# Mutational analysis of a minibinder against an Ustilago NAD(P)-binding domain-containing protein

The target is an NAD(P)-binding domain-containing protein from unclassified Ustilago.

Target sequence: MSSTPLSIFVIRGHGKVALHFTRQAAARGHKIFSMIRQPEHASDLPSGPTSDSVQPVIASLEQSSVSDIASLFTKYSPNIILFSAGAGGKGGPERTKTVDEHGAIKVFDVFKLLS

Starting binder sequence: PFYLYIMAKNKPVLSYNPDLPLEENIEKEKKRLDSMNEEDIEALKEVYEEFDFEEILEEVEEEVKEEENPEEDLFYLKRMKEVLKVGKEFLKKQ

Structure prediction before any mutation:
Amino acid sequence: MSSTPLSIFVIRGHGKVALHFTRQAAARGHKIFSMIRQPEHASDLPSGPTSDSVQPVIASLEQSSVSDIASLFTKYSPNIILFSAGAGGKGGPERTKTVDEHGAIKVFDVFKLLS
Amino acid sequence: PFYLYIMAKNKPVLSYNPDLPLEENIEKEKKRLDSMNEEDIEALKEVYEEFDFEEILEEVEEEVKEEENPEEDLFYLKRMKEVLKVGKEFLKKQ
């Protein structure tokens, strides 16, 4: 059993893998900052033991600069940063693939900047 | 396709890029793991101990099976599970 709850920042928090990860992590007592693009998606985020176990962070990976995303990590100081993206929307396979690919490249650039 | 990147202690500790062949993902992950110092290994252990990725991906697979055309998503989830096994096996040897 961990002696200290982790602080986790999840990029693309509304994605399928991200939602299941968030549910499991919150249930284990961790604090999750879930980055979502649309405020109305906050209601889809899982609950944890307390009302602040899962906290939405409204931001767009596509519209934010590498520096903007890195600044969020300074503000929240997470122990772990997780990005996951996958198809599943109604925009079609080609559009979803392109958006996911561009997002992944930006996350890679952010990780490179931080390391 | 499903992407997964994880950073801990300001270092990448896990990466799955579905744009690369499975064999290439596995090779890159093995190289990253082989280059880890003790601090990196501890961070990786924390990630694998605190999160049950096998359970998470199985839950996602069950959700995807309800979709009209699940085959592509299931294909990439299976490959992500194979890459996650590389890290798990590495940690058994430590």

All structures and outcomes described here are computed predictions, and none rests on a binding measurement.

## 1. L4Y/D52S

L4Y/D52S ranks about level with the starting design, which remains the reference for comparison. In the binder's first strand, Y4 keeps the leucine's contact with target L82 and also reaches V17 and S84, but binder Y3 loses its hydrogen bond to target S84. The loop residue S52 binds target Q24 through its backbone, as the aspartate did, so that bond does not require an acidic side chain.

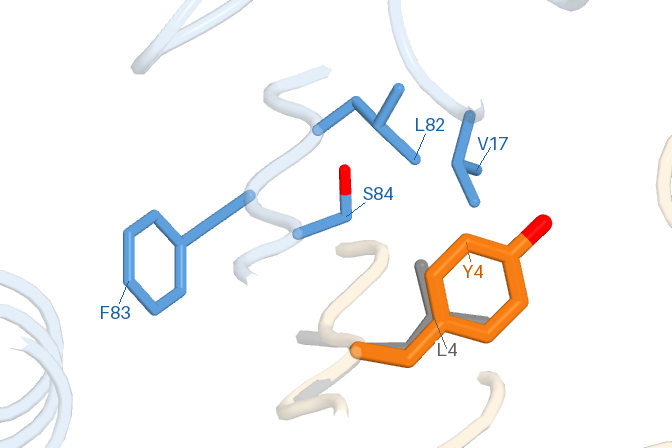
L4Y beside target V17, L82, F83 and S84, with the old side chain gray, the new one orange and target residues blue. Only one of the repeated predictions is pictured each time, with dashes for its possible hydrogen bonds; the description keeps to bonds found in a majority of the models.

## 2. I6M/E50D

The ranking is essentially unchanged by I6M/E50D, and the reference stands. The flexible M6, in the first strand, extends packing from target L82 to F21 and I80. In the second helix, the shorter D50 keeps a backbone hydrogen bond to target R28 but gives up the packing on L6 and all contact with H30. Gain and loss may cancel.

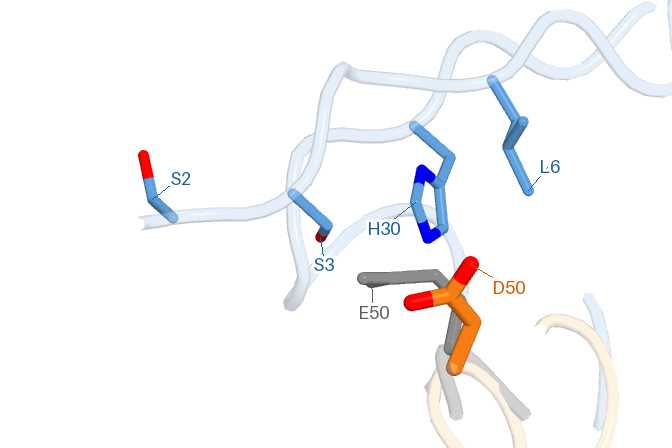
E50D with target S2, S3, L6 and H30.

## 3. D19N/E50N

D19N/E50N ranks better and becomes the reference. Binder D19, in a loop, lies near the like charge of target E101, whereas neutral N19 merely grazes that residue. N50 reproduces the glutamate's packing on target L6 and H30 and its hydrogen bonds to R28 and H30. Relief of repulsion at position 19 is a plausible cause, although neither mutation is tested alone.

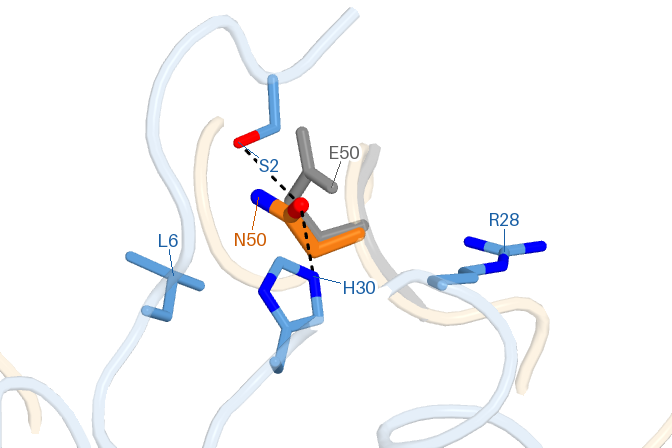
E50N with target S2, L6, R28 and H30.

## 4. P12L

P12L makes no appreciable difference and is not retained. Binder P12, in the second strand, only brushes target S115, while the leucine rests against F111. This extra hydrophobic contact is chemically reasonable but brings no evident benefit.

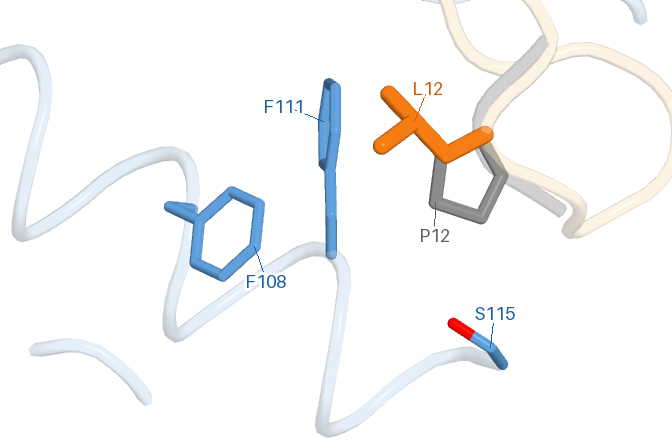
P12L with target F108, F111 and S115.

## 5. P1H

With P1H the design ranks much as before, so the reference is kept. The binder's N-terminal proline makes only glancing contact with target A85, G86, A87 and K97. The histidine packs against K97, an interaction at the chain end that appears to count for little.

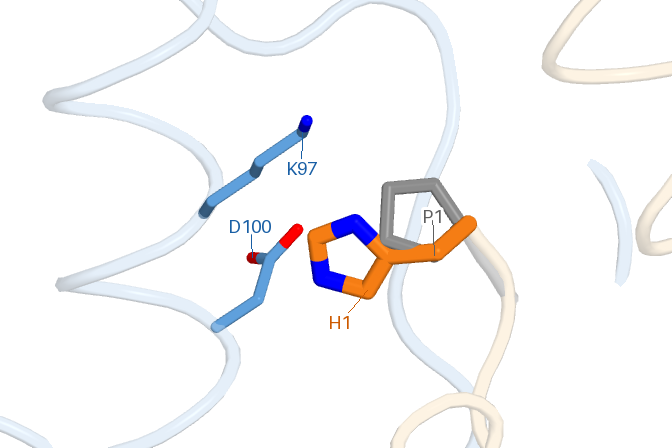
P1H with target K97 and D100.

## 6. K9N/I56E

K9N/I56E ranks better, and both mutations are carried forward. Where binder K9 scarcely meets target N79, N9 forms a main-chain hydrogen bond with it, extending the pairing just beyond the first strand. In the third helix, E56 preserves the isoleucine's packing on target H20, F21 and Q24, and adds hydrogen bonds to H20 and Q24 and a salt bridge to R23. Glutamate suits this partly polar helix face because its methylenes can pack while its carboxylate reaches polar groups. Binder L57 also gains contact with target F21, while E55 loses its bond to target Q24. Either mutation could account for the improvement.

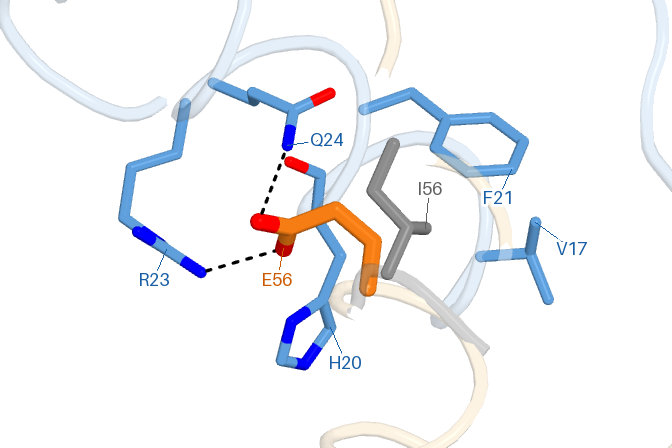
I56E with target V17, H20, F21, R23 and Q24.

## 7. P1V/D52L

P1V/D52L ranks far worse and is discarded. V1 sits as loosely against the target as the proline does. L52, however, loses the backbone hydrogen bond to target Q24, and its binder neighbors N50 and F53 lose their hold on target R28 and F21, respectively. Since serine preserves the bond in variant 1, this loop may need a small polar residue to keep its shape, though a contribution from P1V cannot be excluded.

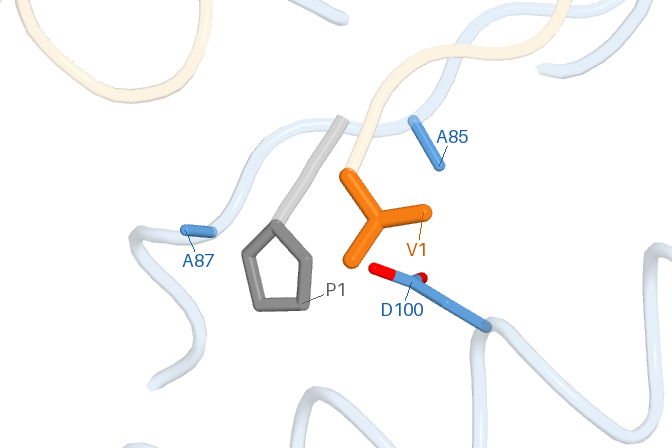
P1V with target A85, A87 and D100.

## 8. E49D/N50H

The variant E49D/N50H ranks worse, leaving the reference in place. Binder position 49, in the second helix, remains at the fringe of target R28. H50 retains the asparagine's contacts and adds a hydrogen bond to the backbone of target S2, while binder E56 loses its bond to target H20. These modest changes do not clearly explain the decline.

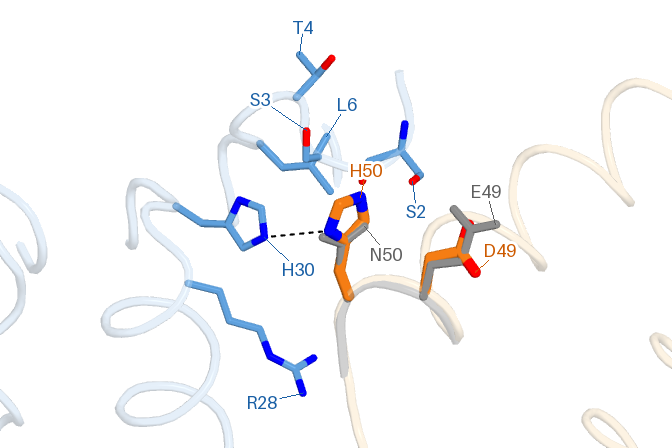
N50H and E49D with target S2, S3, T4, L6, R28 and H30.

## 9. Y3W

Y3W ranks on a par with the reference and is not adopted. In the first strand, the tryptophan keeps the tyrosine's packing on target F83, D100 and A104 and its main-chain pairing with A85. It adds packing on A85 and E101 but lacks the hydrogen bond to S84. The site evidently accommodates either aromatic ring.

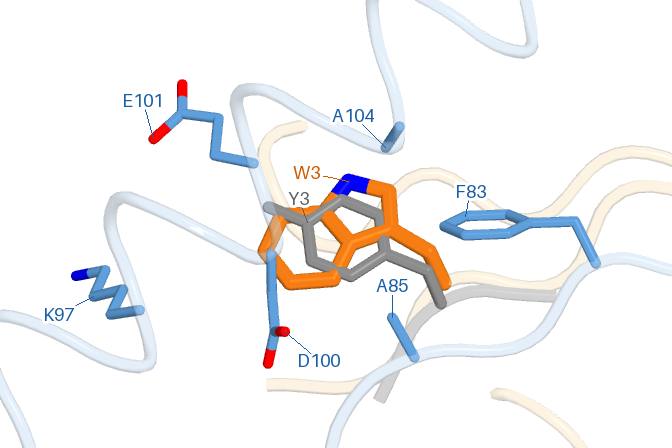
Y3W with target F83, A85, K97, D100, E101 and A104.

## 10. N19Y/V60P

N19Y/V60P ranks far worse and is dropped. Y19 gains packing on target K97, but P60 makes no lasting contact where the valine packs on target K16, V17 and H20. Proline cannot donate a backbone hydrogen bond and probably distorts the binder's third helix. Binder N50 also loses its bond to target R28, suggesting a wider disturbance, although the two mutations are not separated.

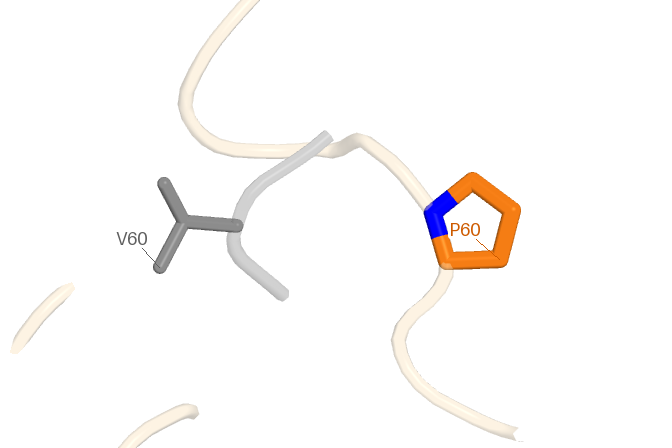
V60P, with the old binder overlaid on the new pose and no target residue near enough to draw.

## 11. E67Y/L77H

A large fall accompanies E67Y/L77H, which ranks far worse and is set aside. In the loop after the third helix, Y67 replaces a salt bridge to target K16 with packing on K16 and G88. In the fourth helix, the slight contact at position 77 moves from target V17 to A87. Binder L57 also comes away from target V17 and F21, and binder V60 from target K16. The lost charge pair, or a polar histidine unsettling the binder's own packing, could be responsible.

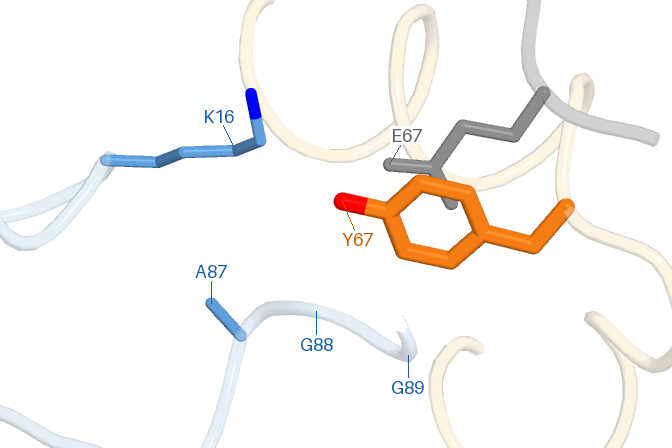
E67Y with target K16, A87, G88 and G89.

## 12. N19Q

N19Q leaves the ranking about where it was, and the asparagine is kept. Both amides at this binder loop position lie at the edge of contact with target E101. Their equivalence fits the idea that avoiding a negative charge here matters more than side-chain length.

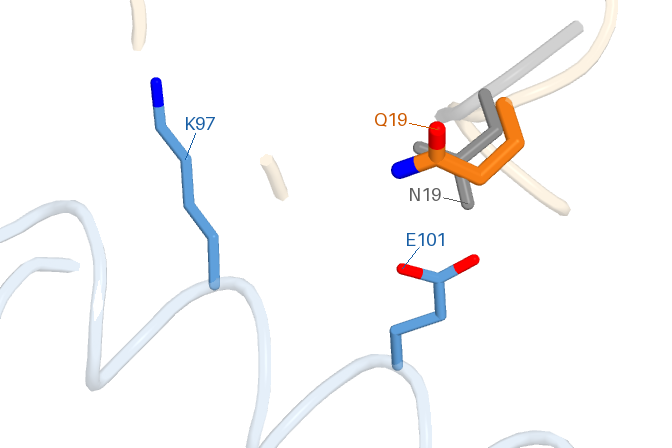
N19Q with target K97 and E101.

## 13. L4I

Alone, L4I ranks far worse, and the reference is unchanged. The isoleucine packs on target F21 instead of L82, and binder Y3 loses its packing on target F83. Tyrosine, tolerated in variant 1, resembles leucine in lacking a branch at the β-carbon and in contacting target L82. Branching close to the backbone may therefore prevent the strand from seating well.

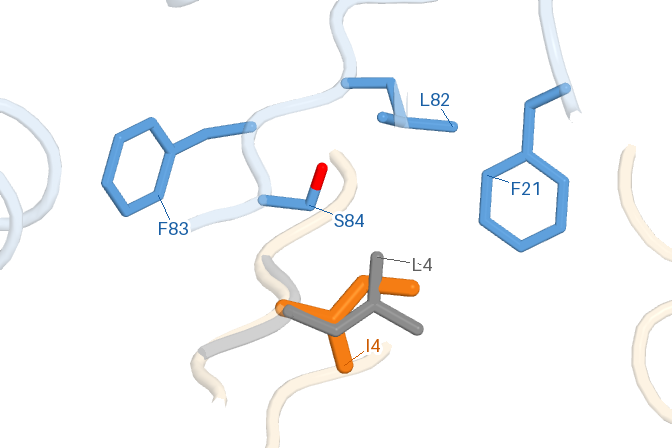
L4I with target F21, L82, F83 and S84.

## 14. E63N

E63N ranks better and is adopted as the reference. In the third helix, the shorter, neutral N63 still packs on target H20, but its hydrogen bond moves from H20 to Q24, and the whole binder shifts. Binder P1 takes over the main-chain pairing with target A85, while Y3 now pairs with target F83, a slip of two residues in strand register. Binder E56 now forms its salt bridge with target R28. The gain probably reflects this new arrangement more than any single bond.

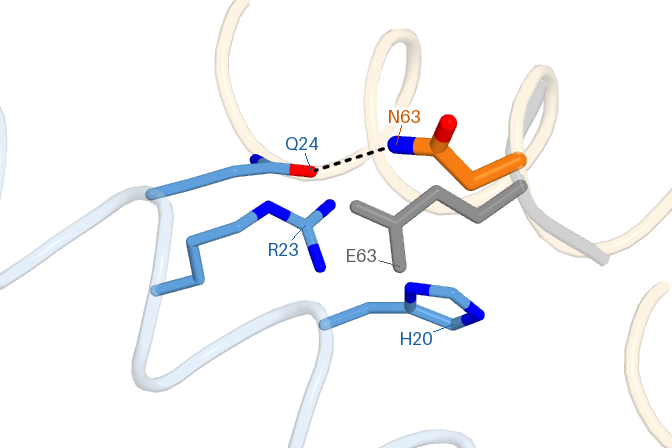
E63N with target H20, R23 and Q24, the old binder overlaid on the new pose.

## 15. E56Y

The single mutation E56Y ranks far worse and is rejected. The tyrosine packs on target F21 and Q24 but forfeits the glutamate's hydrogen bonds to Q24 and salt bridge to R28. The binder moves, and its strand residues F2, L4 and M7 lose contact with target S84, I80 and P78, respectively. A bulky neutral ring appears unable to replace the polar anchoring at this site.

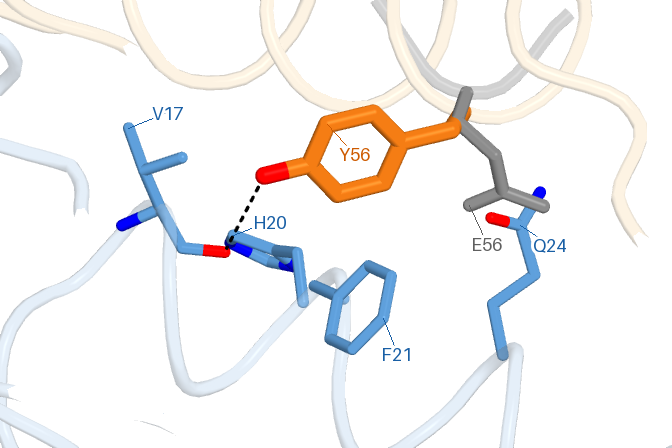
E56Y with target V17, H20, F21 and Q24, the old binder overlaid on the new pose.

## 16. V60A/L77V

V60A/L77V ranks far worse than the reference, which is retained. Binder V60 packs on target H20 and F21 and bonds to Q24 through its backbone, whereas A60 only skims target A87. V77 loses the leucine's faint contact with target V17. The binder shifts and its strand returns to the earlier register, with Y3 opposite target A85. Shrinking two hydrophobic side chains may loosen both the interface and the binder's core, but their separate effects are unknown.

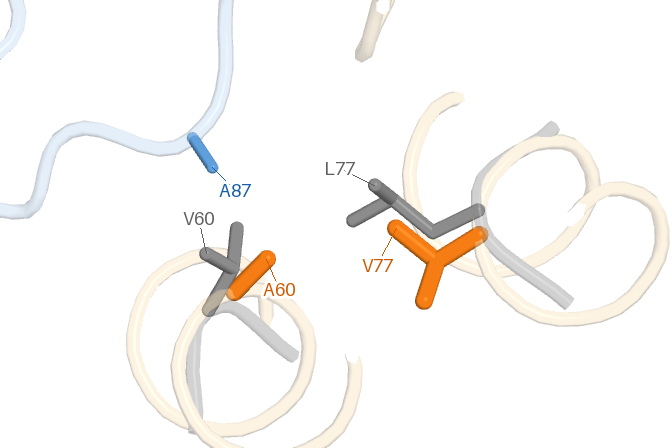
V60A and L77V with target A87, the old binder overlaid on the new pose.

## 17. E67S/K78I

E67S/K78I ranks far worse and is not carried forward. The short S67 loses the glutamate's packing on target K16 and hydrogen bond to H20. Binder position 78, in the fourth helix, makes no persistent target contact as either residue. The pose changes and the strand slips back to its earlier register. Loss of E67 is the more direct explanation, though I78 could act through the binder's fold.

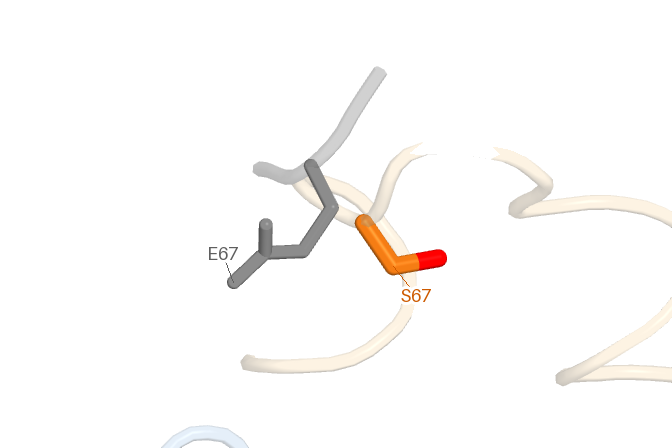
E67S, with the old binder overlaid on the new pose and no target residue near enough to draw.

## Final design and target preferences

The best design is variant 14, which carries K9N/D19N/E50N/I56E/E63N. It ranks far better than the start, and its interface is predicted with confidence.

Final binder sequence: PFYLYIMANNKPVLSYNPNLPLEENIEKEKKRLDSMNEEDIEALKEVYENFDFEEELEEVEENVKEEENPEEDLFYLKRMKEVLKVGKEFLKKQ

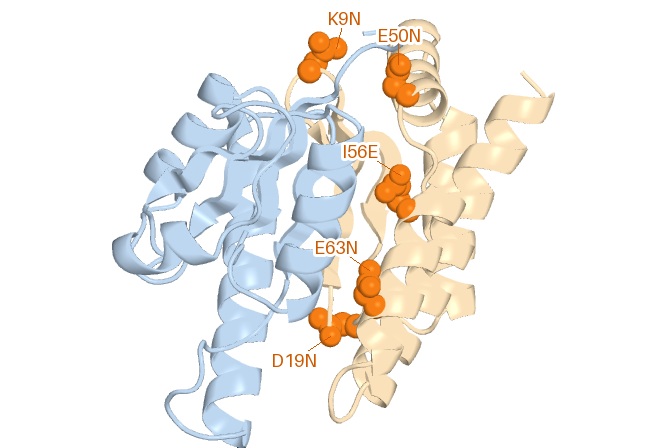
The final complex, with the target pale blue, the binder pale orange and side chains that differ from the start as orange spheres.

The predictions favor a binder strand that pairs with target N79, I81, F83 and A85 and presents hydrophobic side chains on both faces. Binder Y3, Y5 and M7 together cover target I81, F83, A104, V107 and F111, while binder F2 and L4 meet target V17 and I80. Binder F51 adds an aromatic anchor among target L6, I8, F21, H30 and I80, with the neutral N50 alongside.

Along the target helix from K16 to R28, the predictions favor mixed chemistry. Hydrophobic binder L57 and V60 cover target F21, acidic E55, E56 and E59 pair with target R28, and N63 bonds to target Q24. Binder E67 and D73 engage target H20 and K16, respectively.

The clearest things to avoid, each tested alone, are isoleucine at binder position 4 and tyrosine at 56. Paired mutations also argue, less firmly, against an acid at 19, leucine at 52, proline or alanine at 60, and replacing E67 or L77. Extra packing at positions 1, 3 and 12, tested in the earlier register, brings no predicted gain.